Engineer: The target is a zinc finger DksA/TraR C4-type domain-containing protein from Chloroflexota: MCDPVKKKLQDELQSALKELEQLDSRLQQKADYGPGKGDPAIYEWELTLALRQQAQAKVETTRQALQRLEEGRYGICERCSEAINPERLEALPLTTLCIKCARSQRR

The starting minibinder is: NKERRMRRKIRIIFELKKELENLPLNSDAKDQIVEFMMLVAYDDEEIDEEEINRFIEREAERLVSSNAKLHPEMLESLISLRKRIVHKLRQ

Predicted complex (target, then binder):
Amino acid sequence: MCDPVKKKLQDELQSALKELEQLDSRLQQKADYGPGKGDPAIYEWELTLALRQQAQAKVETTRQALQRLEEGRYGICERCSEAINPERLEALPLTTLCIKCARSQRR
Amino acid sequence: NKERRMRRKIRIIFELKKELENLPLNSDAKDQIVEFMMLVAYDDEEIDEEEINRFIEREAERLVSSNAKLHPEMLESLISLRKRIVHKLRQ
């Protein structure tokens, strides 16, 4: 059976890819409602684009986490090279920073 | 015993994550809220409620902008959830 962490990341990737596909489909349906079609259509188009951008970033971040796992770097803080707390990784599987480094970046 | 207090805080954050699943929030917003609450819980120092309020308000504003159909009840739900989590973390 697969490594539990690898399966979790693969499930995250599949979910993000499905969301991206659904958003791409909505954009294709709304092609006739692009700029100049009316205010409600413009708003829904812009919202869908923003959501797609977020989904695409999630796909990329999840792929990077899978690559780190394959390379033996998953769970190692990118900044200080210390191990990331396992409970933090369970809650935020895509994080690349330990809590101390994440705290210093956030301010 | 620091390790047990940390495990208790992490369990409280798992409750937050489960309650966020009941809300129509995008995945990025949910992760941002969980990350912020994790940072608050990991700090042994005083919880800055004003900082937490500003963070939740920014994420709620982003969610409203992103989804167009989020109602004020959603914002009230997020504020109530924050209040419950902060209360539990202080115990």
């Amino acid at each position: 059976m697969c490594d539990p962490v690898k399966k979790k990341l693969q499930d995250e990737l599949q979910s993000a890819l499905k969301e991206l596909e659904q958003l791409d489909s909505r954009l294709q349906q709304k092609a006739d409602y692009g700029p100049g079609k009316g205010d409600p259509a413009i708003y829904e188009w812009e919202l869908t684009l923003a959501l797609r951008q977020q989904a695409q970033a999630k796909v990329e971040t999840t792929r990077q986490a899978l690559q780190r796992l394959e390379e033996g770097r998953y769970g190692i803080c990118e900044r200080c090279s210390e191990a990331i707390n396992p409970e933090r990784l369970e809650a935020l599987p895509l994080t690349t920073l330990c809590i101390k480094c994440a705290r210093s970046q956030r301010r | 015993n620091k390790e047990r207090r940390m495990r208790r805080k992490i369990r409280i954050i798992f409750e937050l994550k489960k309650e966020l699943e009941n809300l129509p929030l995008n995945s990025d917003a949910k992760d941002q809220i969980v990350e912020f609450m994790m940072l608050v819980a990991y700090d042994d120092e005083e919880i800055d409620e004003e900082e937490i309020n500003r963070f939740i308000e920014r994420e709620a504003e982003r969610l409203v902008s992103s989804n167009a159909k989020l109602h004020p009840e959603m914002l009230e739900s997020l504020i109530s959830l924050r209040k419950r989590i902060v209360h539990k973390l202080r115990q």

Analyst: All structures and binding outcomes here are computed predictions, not measurements.

Engineer: The first step changes binder V to Y at position 34 and D to Y at 43. V34 rests against target L92, and D43 grazes target R103. Which way does predicted affinity shift?

Analyst: Downward, and the model cannot place the variant reliably. Tyrosine may be too bulky beside target L92, but either substitution could be responsible.

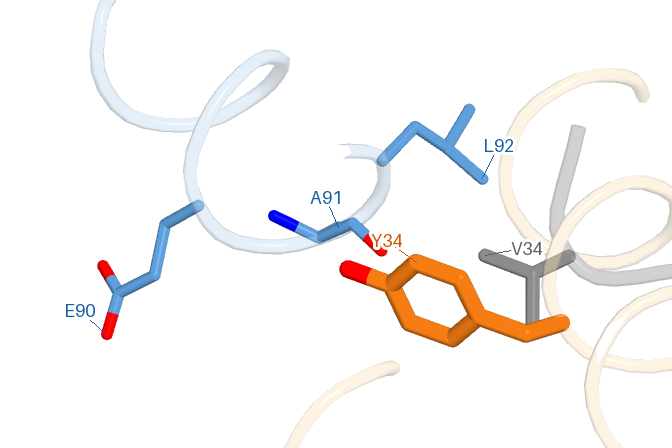
V to Y at 34, overlaid on the earlier pose near target E90, A91 and L92, with old side chain gray, new orange and target blue. The close-ups each come from a single predicted structure, whose polar contacts are dashed; the text follows the consensus of the predictions, so the two can differ.

Engineer: Back on the starting design, take L to G at 39, again with D to Y at 43. L39 lies against target A102, R103 and R106. Does binding improve?

Analyst: No, predicted binding declines, again without a reliable pose. Glycine removes packing and can destabilize a helix, though the tyrosine common to both steps is also suspect.

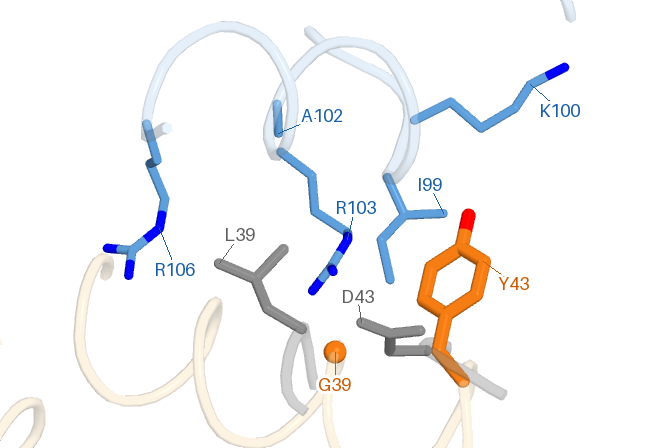
L to G at 39 and D to Y at 43, near target A102, R103 and R106.

Engineer: Next, D to Y at 28 and M to W at 38, in helix 2. D28 brushes target Q54, and M38 contacts target R88. Is affinity gained or lost?

Analyst: The predicted gain is large, so both carry forward. Y28 meets target Q54 and A57, and W38 covers target E87 and R88. The pose shifts, bringing binder V34 against target A91, whose backbone loses its hydrogen bond with binder K17. The broad rings probably bury more surface, though their contributions are inseparable.

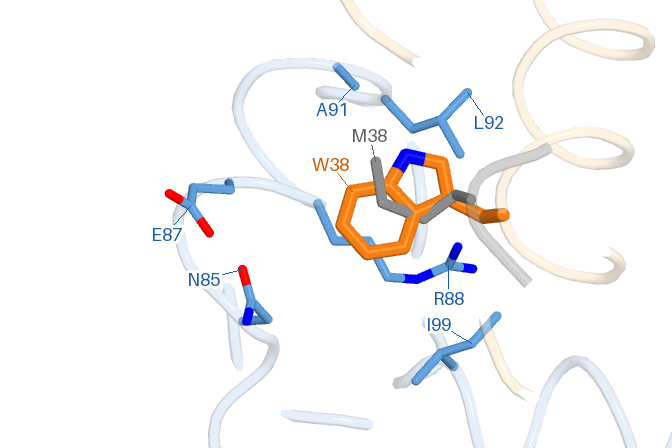
M to W at 38, near target E87 and R88.

Engineer: Do S to H at 66 and L to N at 70 undermine the best design so far? Neither original holds a steady target contact.

Analyst: No, predicted binding keeps pace, and they are set aside. H66 finds no partner, while N70 meets target Y43, apparently to little effect.

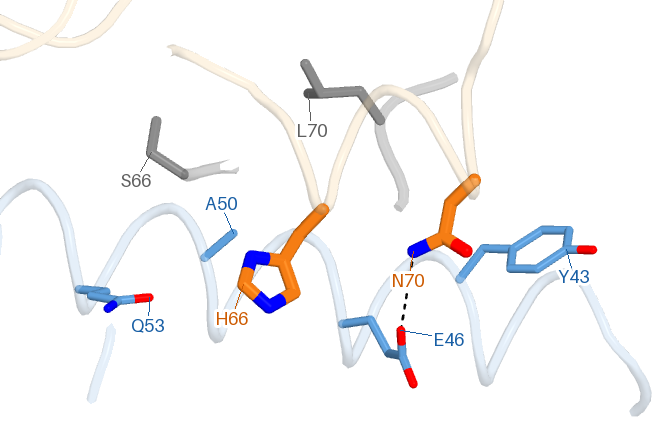
S to H at 66 and L to N at 70, with the old binder overlaid on the new pose, near target Y43 and A50.

Engineer: Which way do Q to Y at 32 and E to D at 59 move affinity? Q32 skims target R106, with which E59 forms a salt bridge.

Analyst: Neither way, by prediction, so neither stays. The pose shifts and both positions lose contact, suggesting that this bridge is dispensable.

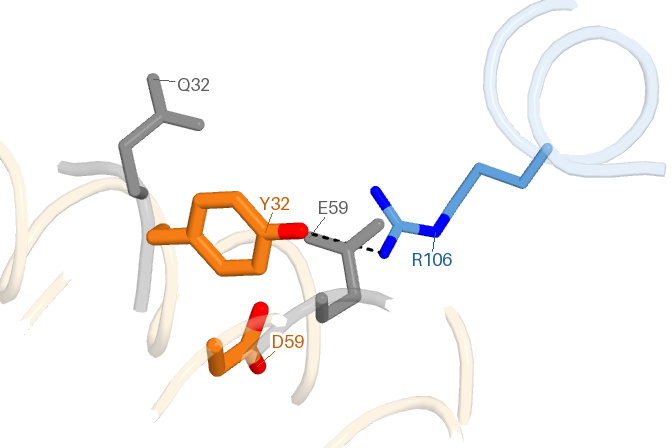
E to D at 59 and Q to Y at 32, near target R106.

Engineer: Do S to I at 27 and E to M at 51 improve binding? S27 lightly touches target E19 and K58, and E51 has no stable partner.

Analyst: No, modelled binding declines. I27 presses against target A16 and K58, and M51 grazes target R107. Replacing a hydroxyl with hydrocarbon between charged residues is a plausible cost.

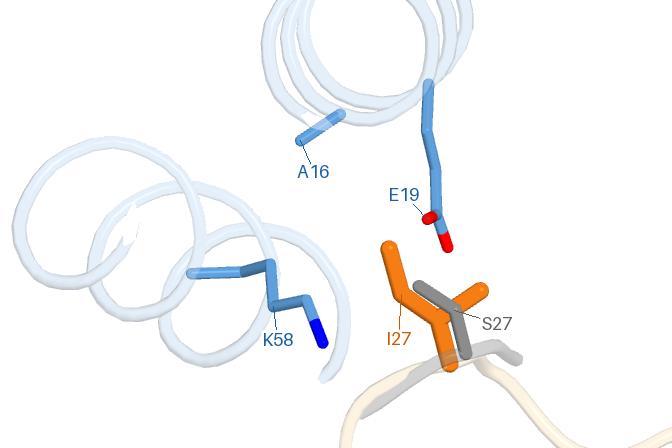
S to I at 27, near target A16, E19 and K58.

Engineer: Consider E to Q at 35 and R to F at 58. E35 bridges to target R88 and contacts target L92, while binder R58 brushes target R107. Gain or loss?

Analyst: Predicted affinity is about unchanged, and the pair is dropped. F58 has no steady contact, and binder L39 leaves target R106. Q35 retains target L92 and hydrogen bonds to R88, so a neutral polar partner may suffice.

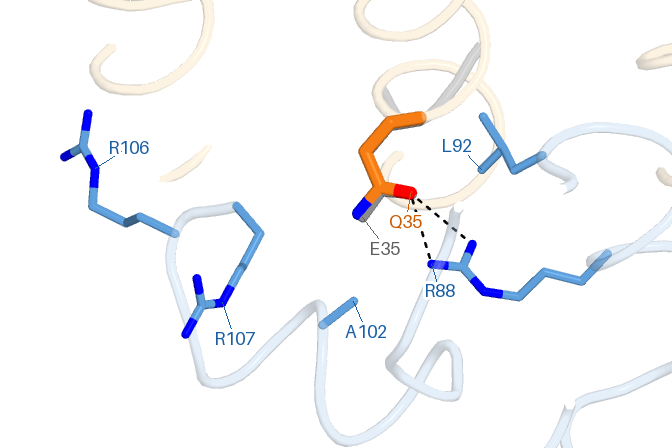
E to Q at 35, near target R88 and L92.

Engineer: Do I to E at 52, K to S at 69 and R to F at 82 undermine the design? Only K69 has a steady contact, with target E46.

Analyst: No, they build on its predicted binding and all carry forward. S69 skims target L51, E52 and F82 have no steady partners, and binder D31 gains packing with target L92. These contacts do not explain the gain.

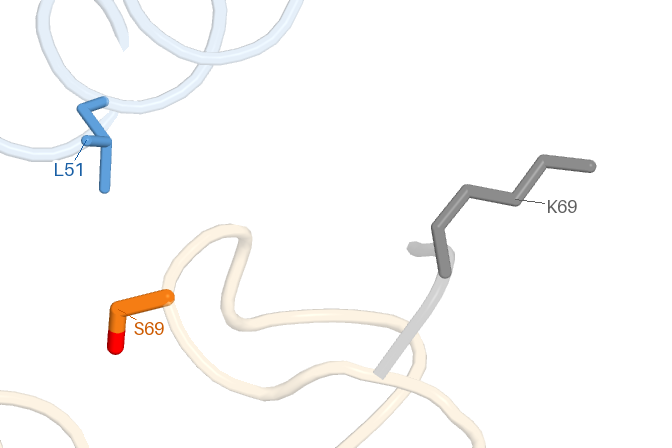
K to S at 69, with the old binder overlaid on the new pose, near target L51.

Engineer: Where do I to E at 47 and S to L at 80 take affinity? Neither original consistently touches the target.

Analyst: It likely stays level, so neither is retained. The replacements also lack steady contacts, although binder F55 now meets target R107.

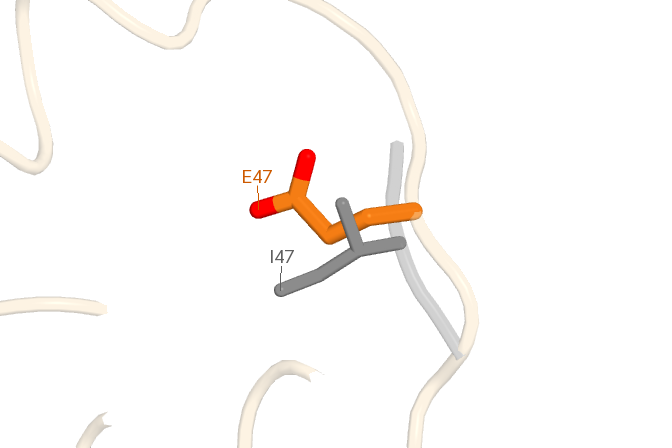
I to E at 47, with no target residue close enough to draw.

Engineer: Now N to Q at 26, Y to F at 28 and E to R at 35. N26 hydrogen bonds to target Q54, which Y28 grazes, and E35 pairs with target R88. Is binding improved?

Analyst: No, it is predicted to decline. Q26 switches to target E19 and L51, F28 still grazes target Q54, and R35 puts positive charge beside target R88. Repulsion is a likely contributor, consistent with neutral glutamine being tolerated there.

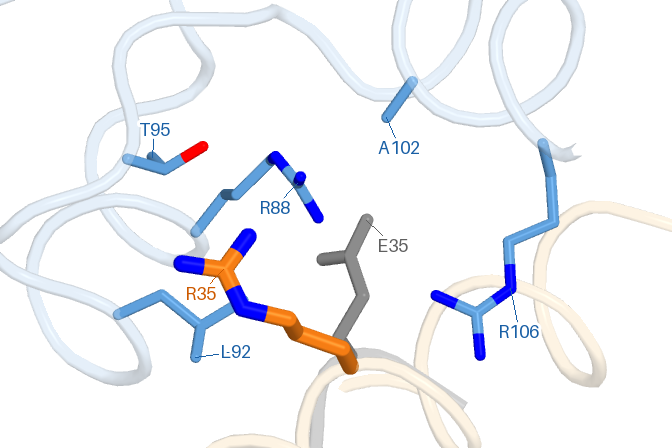
E to R at 35, near target R88 and L92.

Engineer: Take Y to D at 42, in a loop, and N to I at 67. Y42 lies against target I99, K100 and R103, and N67 brushes target Q54. Is affinity gained or lost?

Analyst: Gained, in the prediction, making this the best design so far. D42 keeps packing with target I99 and R103 and takes over the R103 salt bridge from binder D43. I67 has no steady contact, while binder S27 gains hydrogen bonds to target E19. Acid plausibly suits this basic patch, but the distant changes may help too.

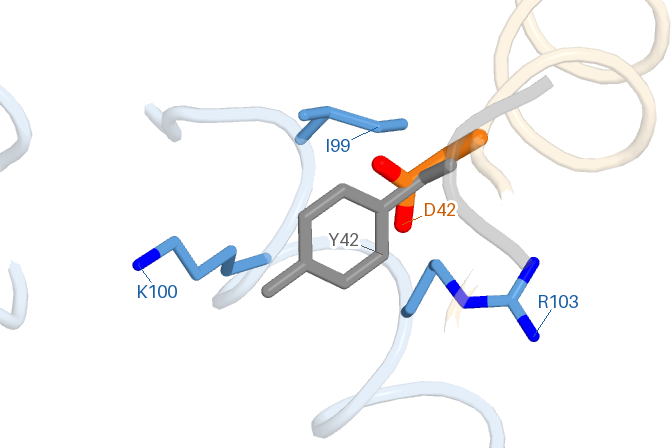
Y to D at 42, near target I99, K100 and R103.

Engineer: Do E to Y at 51 and F to L at 55 undermine that? E51 now bridges to target R107, and F55 rests on target R106 and R107.

Analyst: No, computed binding keeps pace, though neither is adopted. Both positions lose their contacts, which therefore seem peripheral.

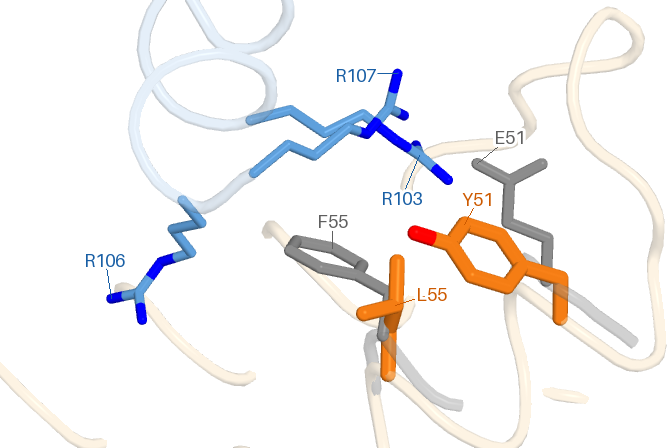
F to L at 55 and E to Y at 51, near target R106 and R107.

Engineer: Which direction for F to H at 14 and W to Y at 38? F14, in helix 1, covers target E87, E90 and A91, and W38 covers target E87 and R88.

Analyst: Affinity likely drops. H14 loses its contacts, while Y38 hydrogen bonds to the target's E87 backbone and touches R88, A91, L92 and I99. Losing phenylalanine's packing, tryptophan's breadth or both may outweigh those additions.

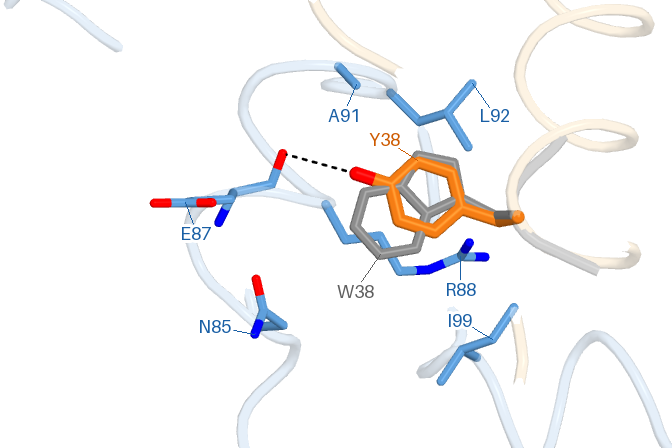
W to Y at 38, near target E87, R88, A91, L92 and I99.

Engineer: Do I to R at 10, D to P at 31 and W to F at 38 improve binding? I10 contacts target E87, D31 bridges to target K58, and W38 sits as before.

Analyst: No, predicted binding declines. R10 adds a salt bridge to target E87, but F38 leaves that residue for A91 and L92. P31 gives up the bridge to target K58 and may distort helix 2. Any of these could contribute.

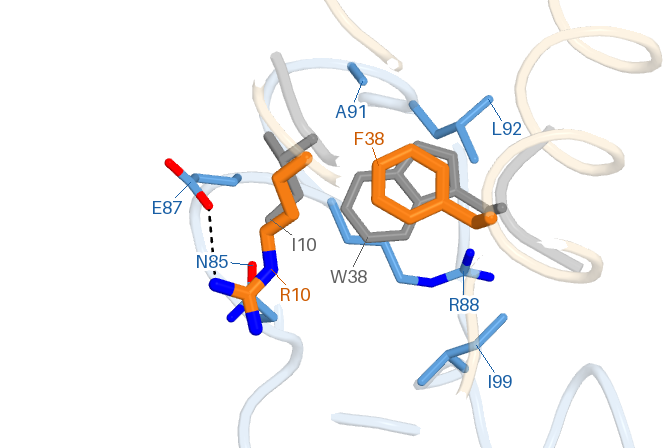
W to F at 38 and I to R at 10, near target E87, R88, A91 and L92.

Engineer: What about S to F at 27 and E to L at 52? S27 hydrogen bonds to target E19 and K58, and E52 now bridges to target R103 and R107. Gain or loss?

Analyst: A large predicted loss. F27 merely packs against target E19 and K58, L52 has no partner, and binder L70 leaves target A50, L51 and Q54. Lost polar bonds probably matter, and this echoes the isoleucine at 27, though neither step isolates that position.

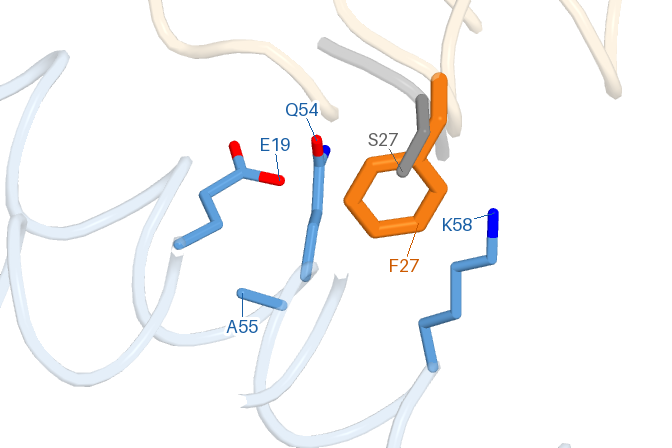
S to F at 27, near target E19 and K58.

Engineer: Do Y to K at 28, A to T at 29 and L to E at 39 undermine the design? Y28 contacts target Q54, A29 skims it, and L39 packs against target R103 with a backbone hydrogen bond.

Analyst: No, predicted binding keeps pace, and they are not kept. K28 lies along target Q54 and A57, T29 hydrogen bonds to that Q54, and E39 bridges to target R106. The new contacts may simply offset the old.

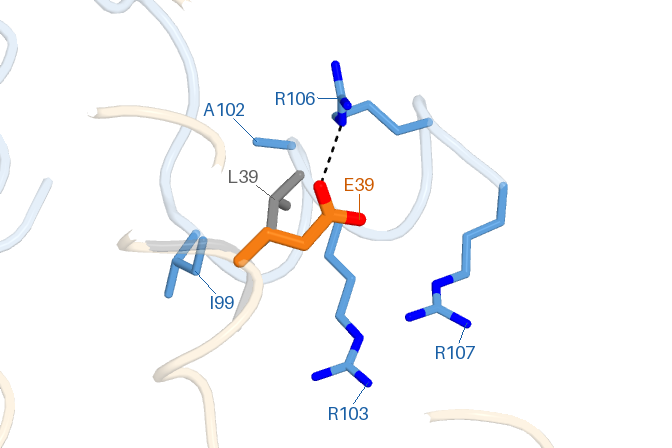
L to E at 39, near target R103 and R106.

Engineer: Which design is best overall?

Analyst: The one from step 11, predicted to bind far better than the start. It carries Y28, W38, D42, E52, I67, S69 and F82: NKERRMRRKIRIIFELKKELENLPLNSYAKDQIVEFMWLVADDDEEIDEEEENRFIEREAERLVSSIASLHPEMLESLISLFKRIVHKLRQ

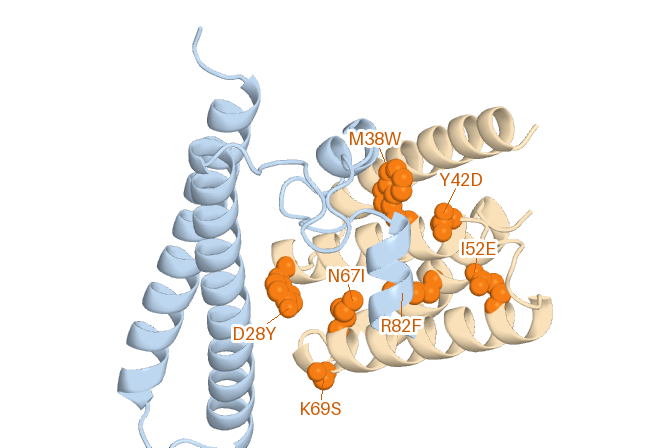
The final complex, with target pale blue, binder pale orange and changed side chains as orange spheres.

Engineer: What does this target want from a binder?

Analyst: The predictions favor broad aromatics, binder F14 and W38, over the target's E87 to A91 stretch, with compact V34 beside target L92. They favor a small hydrogen-bonding serine at 27 for target E19 and K58, and a long or aromatic side chain at 28 along target Q54. Acids suit the basic residues: binder D31 for target K58, E35 or glutamine for target R88, and D42 and E52 for target R103 and R107. Positions 51, 55 and 59 look more forgiving.

They disfavor bulky hydrophobes at 27, proline at 31, positive charge at 35, smaller rings at 38, and tyrosine at 43 alongside Y34 or G39. Every step combines substitutions, so each single-position preference remains an inference.